Designing a nanobody against a vacuolar ATPase F subunit

The nanobody covers a stretch of β-strand, with neighbouring loops and charged helical residues, on the F subunit of a vacuolar H+-transporting two-sector ATPase from Pseudomonadota. All structures and outcomes here are computed rather than measured, with each effect judged by comparing the scores of predicted interfaces.

Target sequence: MQAVAFIGDELSATGFRLAGAAVFIVPPSEAGEALETARAESELVLIAAAHARTVSADLLDEALRSVRPLTVVVEDVLSRQPPPDLELEMRRALGVEIA

Starting nanobody: EVQLVESGGGLVQPGGSLRLSCAASGRTSMIQTMAWFRQAPGQEREFVAGIFVHDGTTLYADSVRGRFTNSRDNSKNTLYLQMNSLRAEDTAVYYCAAAPYSNIRGYNLPENYHYWGQGTLVTVSS

Backbone model:
Amino acid sequence: MQAVAFIGDELSATGFRLAGAAVFIVPPSEAGEALETARAESELVLIAAAHARTVSADLLDEALRSVRPLTVVVEDVLSRQPPPDLELEMRRALGVEIA
Amino acid sequence: EVQLVESGGGLVQPGGSLRLSCAASGRTSMIQTMAWFRQAPGQEREFVAGIFVHDGTTLYADSVRGRFTNSRDNSKNTLYLQMNSLRAEDTAVYYCAAAPYSNIRGYNLPENYHYWGQGTLVTVSS
Repeated sequence: MQAVAFIGDELSATGFRLAGAAVFIVPPSEAGEALETARAESELVLIAAAHARTVSADLLDEALRSVRPLTVVVEDVLSRQPPPDLELEMRRALGVEIA
Repeated sequence: EVQLVESGGGLVQPGGSLRLSCAASGRTSMIQTMAWFRQAPGQEREFVAGIFVHDGTTLYADSVRGRFTNSRDNSKNTLYLQMNSLRAEDTAVYYCAAAPYSNIRGYNLPENYHYWGQGTLVTVSS
């Protein structure tokens, strides 16, 4: 079982990979399949906005309403720079030992 | 949807060499991790070597480090395991495995792999 999964493109995945997330680097057309897999095996699922737009409305709605696992749509970090402390807080929450 | 076929197993004397191949077919674009596992009779399946597709990072079990080399031909979707200095303890069925994600902390866990080959037998015996 994975603590965190991330679904997105390679650039968006970089920080999540370093944090120890299970990383699905897929084209948006495969996002639905990736989301189903991630939800079965993870406690928290993060999905990039571009990928979430291609997932069927029923699947996405089910994912967003679910308490376990929790699913969150995230925007491209490079397009929308997060506050400096947000990245640190996420790394601490995931228990990452990488500097 | 992903099919993995191993080849190259056989009988070899201690100190010898074998090269295993794992050909992937089907929806191979979804493969992000490939690995070799092995299982001796009465033992649990154990990690041997792995590779992350996106950056080519390779990982080895301590028991094979320096003797086995894992490599991948991206153009053919084929994973290779060059096994040198073989010992009786290396006798096992060797399995190719693949996963649709990479996980730097769970790469050695069989439960994190979704697709498995049928296995190829390697016997090291004098």

Residues are numbered sequentially along each chain, not by an antibody scheme. Every substitution is in the binder, and each mutant is built from the best design so far, called the incumbent.

1. Binder Met30, in CDR1, only grazes target Glu30. What does M30F do? Predicted binding is essentially unchanged, and the starting design remains the incumbent. The ring rests against Glu30, but that extra contact seems to add little here.

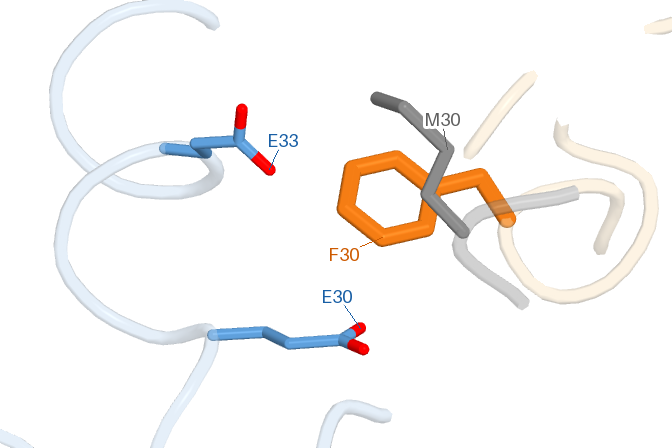
M30F, with the old side chain in gray, the new one in orange, and target Glu30 and Glu33 in blue. Here and below, any dashes link polar atoms that lie close in one sampled model; the text counts only contacts that most of the models share.

2. Binder Tyr101, in CDR3, hydrogen-bonds to target Gln2 and Glu41 and lies against Ala22 and Phe24. How does Y101S fare? The mutant is a poorer predicted binder and cannot be placed reliably on the target. Serine keeps a hydroxyl but is probably too small to cover the strand as the ring does.

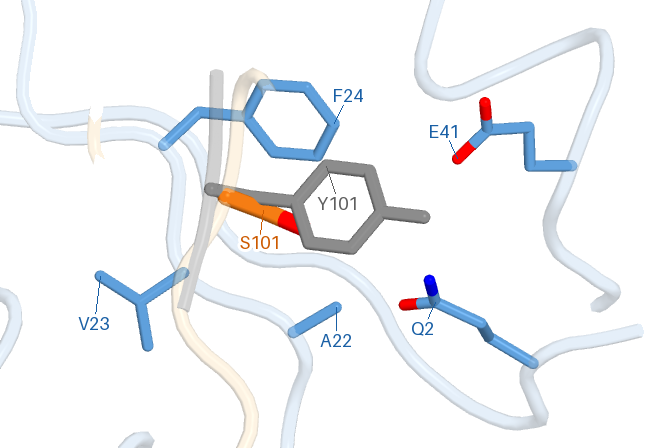
Y101S beside target Gln2, Ala22, Phe24 and Glu41.

3. What follows from Q32L, P100W and H114N together? Binder Gln32 contacts target Phe24 and Ile25, bonding to the latter's backbone; Pro100 brushes target Val23 and Phe24; and His114 hydrogen-bonds to target Glu41. Computed binding goes down sharply, and no dependable pose emerges. Lost polar contacts or tryptophan's bulk could be responsible.

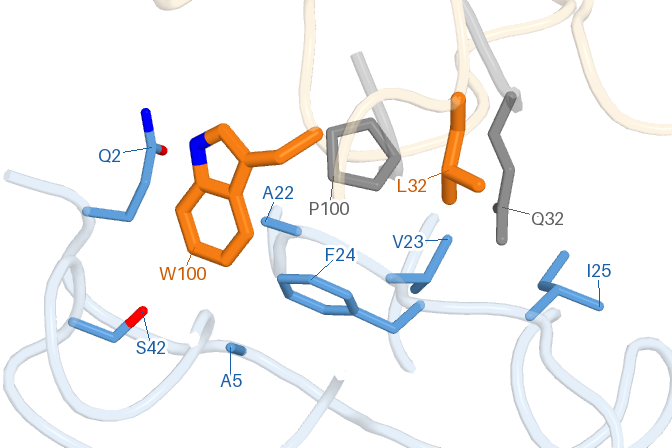
P100W and Q32L near target Val23, Phe24 and Ile25.

4. What if P100K alone replaces that proline, with its faint contact to target Val23 and Phe24? Predicted binding is greatly improved, and this mutant becomes the incumbent. Lys100 reaches target Thr37, while binder Met30 settles against target Glu33. A long, flexible, positive side chain plausibly suits this acidic helix.

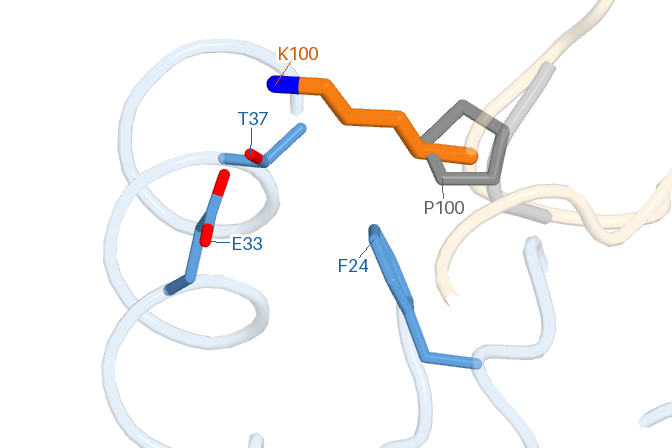
P100K with target Phe24, Glu33 and Thr37.

5. Binder Ser29 hydrogen-bonds to target Glu30, and Lys100 meets target Thr37. His54, in CDR2, contacts target Glu10, Arg17 and Ile25, hydrogen-bonding to the arginine. What do S29H, H54L and K100Y do? The mutant is far inferior by the score, and its placement is uncertain. Losing the lysine probably contributes, though two hydrogen-bonding side chains are replaced as well.

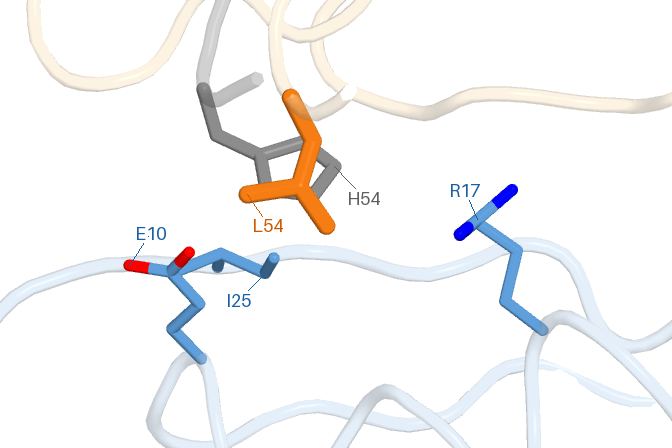
H54L among target Glu10, Arg17 and Ile25.

6. Binder Ser102 hydrogen-bonds to target Val23, backbone to backbone. Does S102T matter? Computed binding goes down. The backbone bond survives, and binder Glu1 now lies near the like-charged target Glu33. Threonine's branching may fit awkwardly beside the strand, but the contacts give no firm explanation.

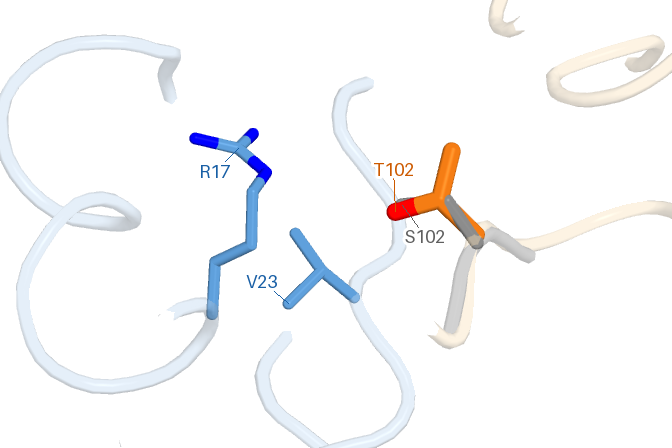
S102T next to target Arg17 and Val23.

7. How do H54G, K100Y and N112K fare together? Binder His54 touches target Glu10, Arg17 and Ile25, Lys100 touches target Thr37, and Asn112 hydrogen-bonds to target Gln2. Predicted binding is greatly reduced, with no trustworthy pose. Sharing K100Y with mutant 5 casts suspicion on a ring at 100, although neither mutant isolates it.

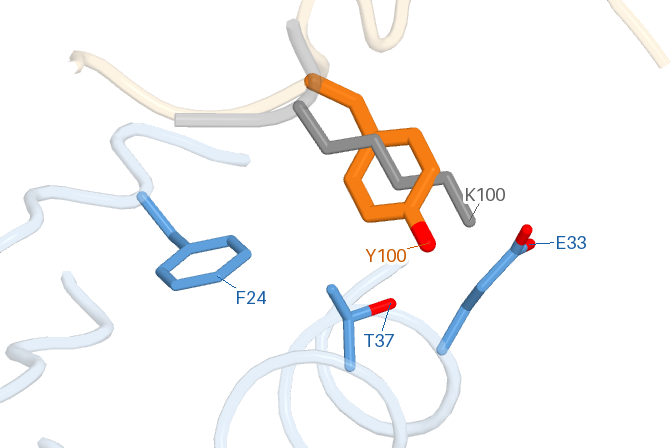
K100Y laid onto the earlier design's pose, with target Phe24, Glu33 and Thr37.

8. What about H54Y, K100R and Y101Q? Binder His54 and Lys100 have the contacts just described, and Tyr101 spans target Gln2, Ala22, Phe24 and Glu41. The result is a poorer predicted binder. Arg100 contacts target Phe24, forms a salt bridge with Glu33 and hydrogen-bonds to Thr37. However, Gln101 lacks tyrosine's hydrogen bonds, and Tyr54 loses the contact with target Ile25 and the bond to Arg17. These losses may outweigh arginine's gains.

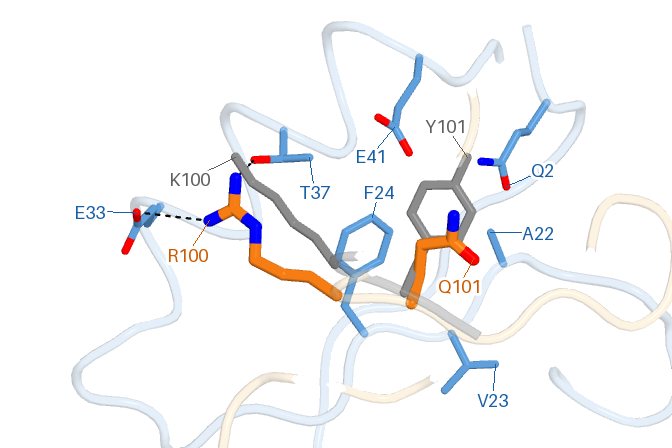
Y101Q and K100R with target Gln2, Phe24, Glu33, Thr37 and Glu41.

9. Binder Ser102 pairs with the backbone of target Val23, Arg105 bonds to the backbone of target Ala19 and touches Gly20, and Asn108 has no lasting contact. What comes of S102E, R105L and N108D? The mutant is superior by the score, and all three substitutions carry forward. Glu102 keeps the backbone bond and adds a salt bridge to target Arg17, while Leu105 still meets target Gly20. The new charge pair is the likeliest cause, though this mutant alone cannot establish that.

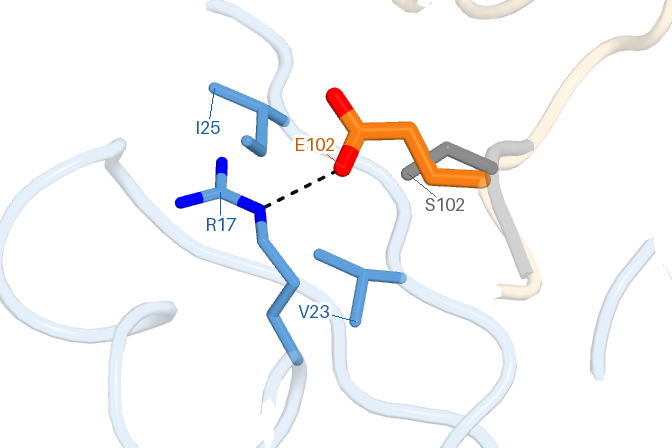
S102E with target Arg17, Val23 and Ile25.

10. What is the effect of Y101D, I104L and N112S? Binder Tyr101 covers the strand and bonds to target Gln2 and Glu41, Ile104 skims target Arg17 and Gly20, and Asn112 bonds to target Gln2. Computed binding goes down steeply. Asp101 puts a negative charge near target Glu41, and binder Ser112 and Asn103 make no bond to target Gln2. Repulsion and lost bonds probably outweigh a new salt bridge from binder Asp55 to target Arg17.

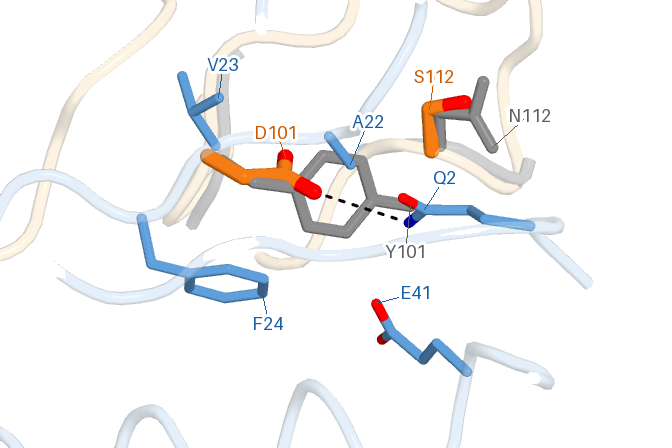
Y101D and N112S near target Gln2, Phe24 and Glu41.

11. Binder Asp55 lightly touches target Glu10 and Arg17, Tyr101 covers target Ala22 and Phe24, and Glu102 engages target Arg17 and Val23. Where do D55H, Y101V and E102I lead? They give a much poorer predicted binder whose pose is unresolved. Removing both the ring and two acids near target Arg17 plausibly takes away too much support.

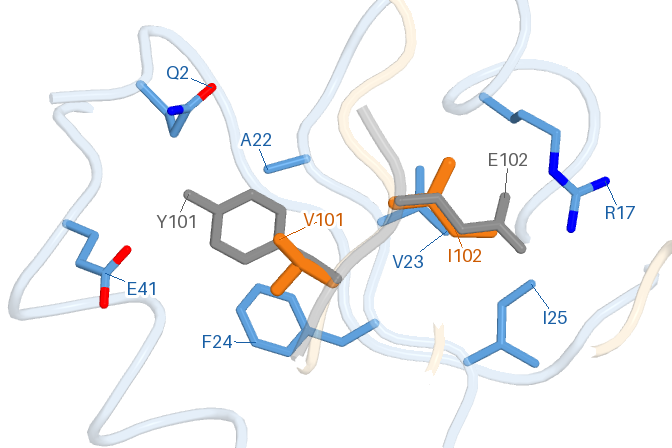
Y101V and E102I laid onto the earlier design's pose, with target Arg17, Ala22, Val23 and Phe24.

12. What happens with S29D, Y101P, E102L and I104T? Binder Ser29 grazes target Glu30, Ile104 grazes target Arg17 and Gly20, and Tyr101 and Glu102 hold the target's strand and Arg17. Predicted binding is severely reduced, and no convincing complex forms. Proline may distort the loop beside the backbone pairing, and leucine cannot make a salt bridge.

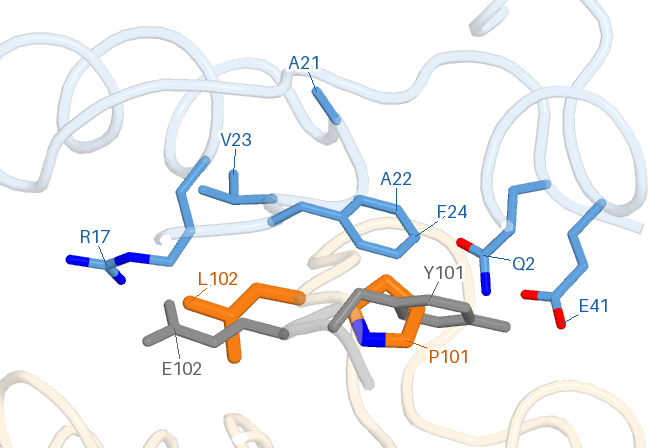
Y101P and E102L beside target Arg17, Val23 and Phe24.

13. Binder Gln32 bonds to the backbone of target Ile25, Lys100 meets target Thr37, Glu102 pairs with target Arg17, and Pro110 has no regular partner. How do Q32G, K100P, E102G and P110A perform? The mutant is far inferior by the score. Gly32 loses contact, Pro100 touches target Phe24 instead of Thr37, Gly102 keeps only the backbone bond, and Tyr101 releases target Glu41. Reversing the earlier gain at 100 and losing the salt bridge probably explain much of the drop.

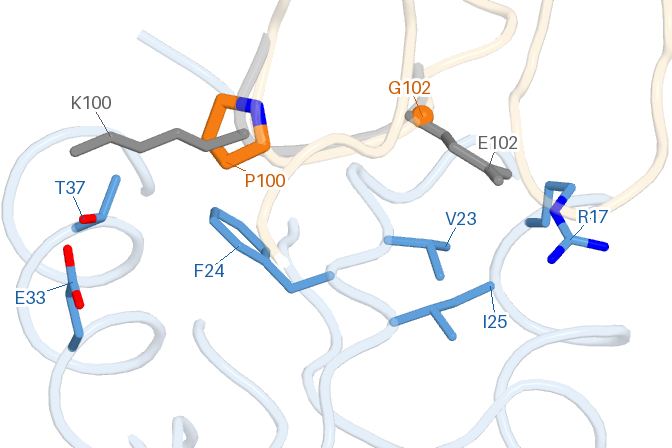
E102G and K100P with target Arg17, Val23, Phe24 and Thr37.

14. What do K100W, E102T and H114K do, given that the old residues engage target Thr37, Arg17 and Glu41, respectively? Computed binding goes down heavily, leaving the binder's position in doubt. Every mutant with an aromatic residue at 100 has fared this way, which suggests a poor fit, but other substitutions always accompany it.

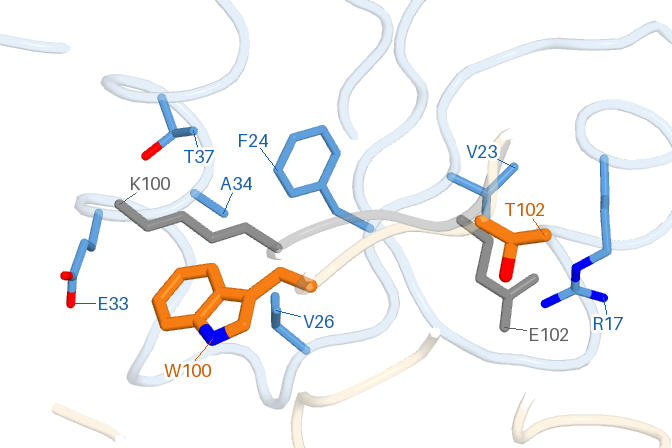
K100W and E102T near target Arg17, Phe24, Glu33 and Thr37.

15. Binder Glu102 meets target Arg17 through its side chain and Val23 through its backbone. What does E102A alone change? Predicted binding is reduced. Alanine retains the backbone bond but loses the salt bridge, and binder Met30 leaves target Val26. This isolates a benefit from glutamate, most likely through its charge.

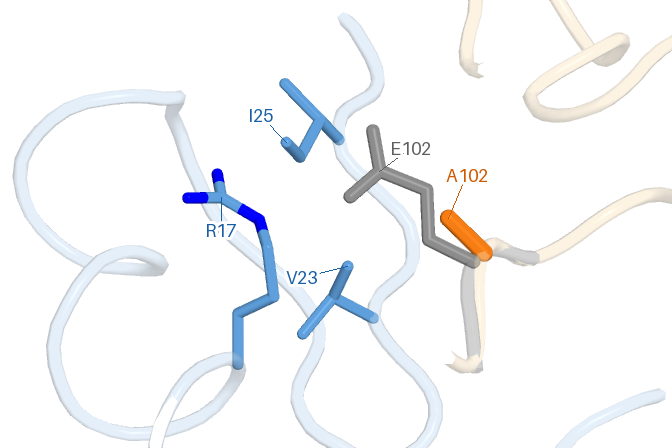
E102A alongside target Arg17, Val23 and Ile25.

16. Binder Lys100 touches target Thr37, Glu102 pairs with target Arg17, and Leu109 has no persistent contact. How do K100P, E102S and L109D compare with the incumbent? They make a far poorer predicted binder. Pro100 lies against target Phe24, Ser102 keeps just the backbone bond, and Met30 loses target Val26, Glu30 and Ala34. The two reversions are the probable cause.

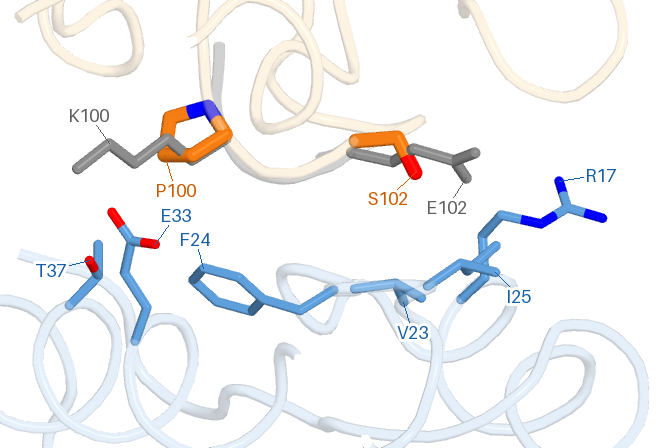
E102S and K100P with target Arg17, Phe24, Glu33 and Thr37.

17. What results from M30F, Q32G, T57E and L109R? Binder Met30 contacts target Val26, Glu30, Glu33 and Ala34, Gln32 bonds to the backbone of target Ile25, and Thr57 and Leu109 lack stable contacts. Computed binding goes up, making this mutant the incumbent. Phe30 keeps methionine's partners except Ala34, while Gly32, Glu57 and Arg109 have no consistent hold on the target. Binder Asp55 gains a salt bridge to target Arg17 and Lys100 reaches target Phe24, although Tyr101 loses its bond to target Glu41. The loops may settle more favorably, but no single substitution can take the credit.

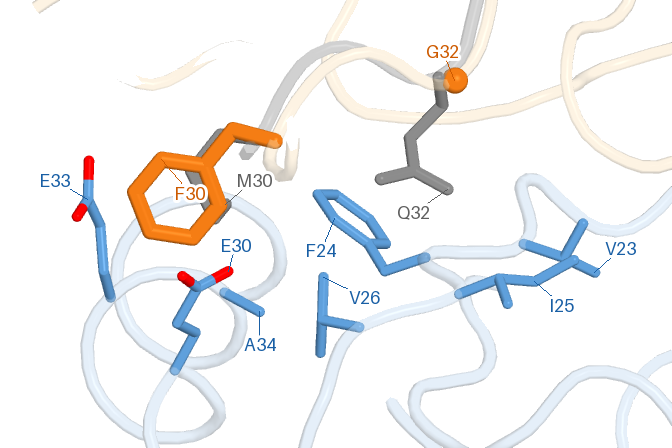
M30F and Q32G with target Ile25, Val26, Glu30 and Glu33.

Mutant 17 is the best design overall, far superior to the start by the score, and its interface is confidently predicted. It carries M30F, Q32G, T57E, P100K, S102E, R105L, N108D and L109R.

Final sequence: EVQLVESGGGLVQPGGSLRLSCAASGRTSFIGTMAWFRQAPGQEREFVAGIFVHDGETLYADSVRGRFTNSRDNSKNTLYLQMNSLRAEDTAVYYCAAAKYENILGYDRPENYHYWGQGTLVTVSS

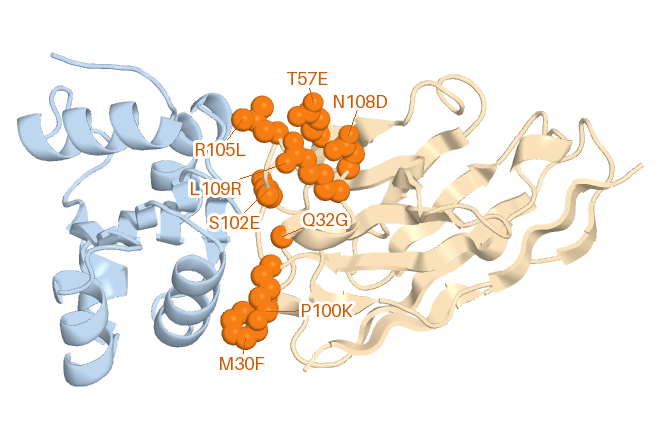
The final complex, with the target in pale blue, the binder in pale orange, and side chains that differ from the start as orange spheres.

The predictions favor a binder built around CDR3 positions 100 to 102. Position 100 favors lysine, which in the final model lies along target Phe24 and Thr37 and forms a salt bridge with Glu33. Position 101 favors tyrosine, covering target Ala22 to Phe24 and bonding to Gln2; its bond to Glu41 appears dispensable. Position 102 favors glutamate, which adds a charge pair with target Arg17 to the backbone bond with Val23.

Around this core, binder Arg27 and Asp55 complement the charges of target Glu33 and Arg17. Binder Asn103 and Asn112 bond to target Gln2, and His114 to target Glu41, while binder Phe30, His54, Ile104 and Leu105 supply close packing. The individual worth of these contacts is less certain.

The predictions disfavor proline at 100, serine at 101, and alanine or threonine at 102. Combined substitutions also argue, more tentatively, against aromatic rings at 100 and other replacements of Tyr101, including an acid facing target Glu41.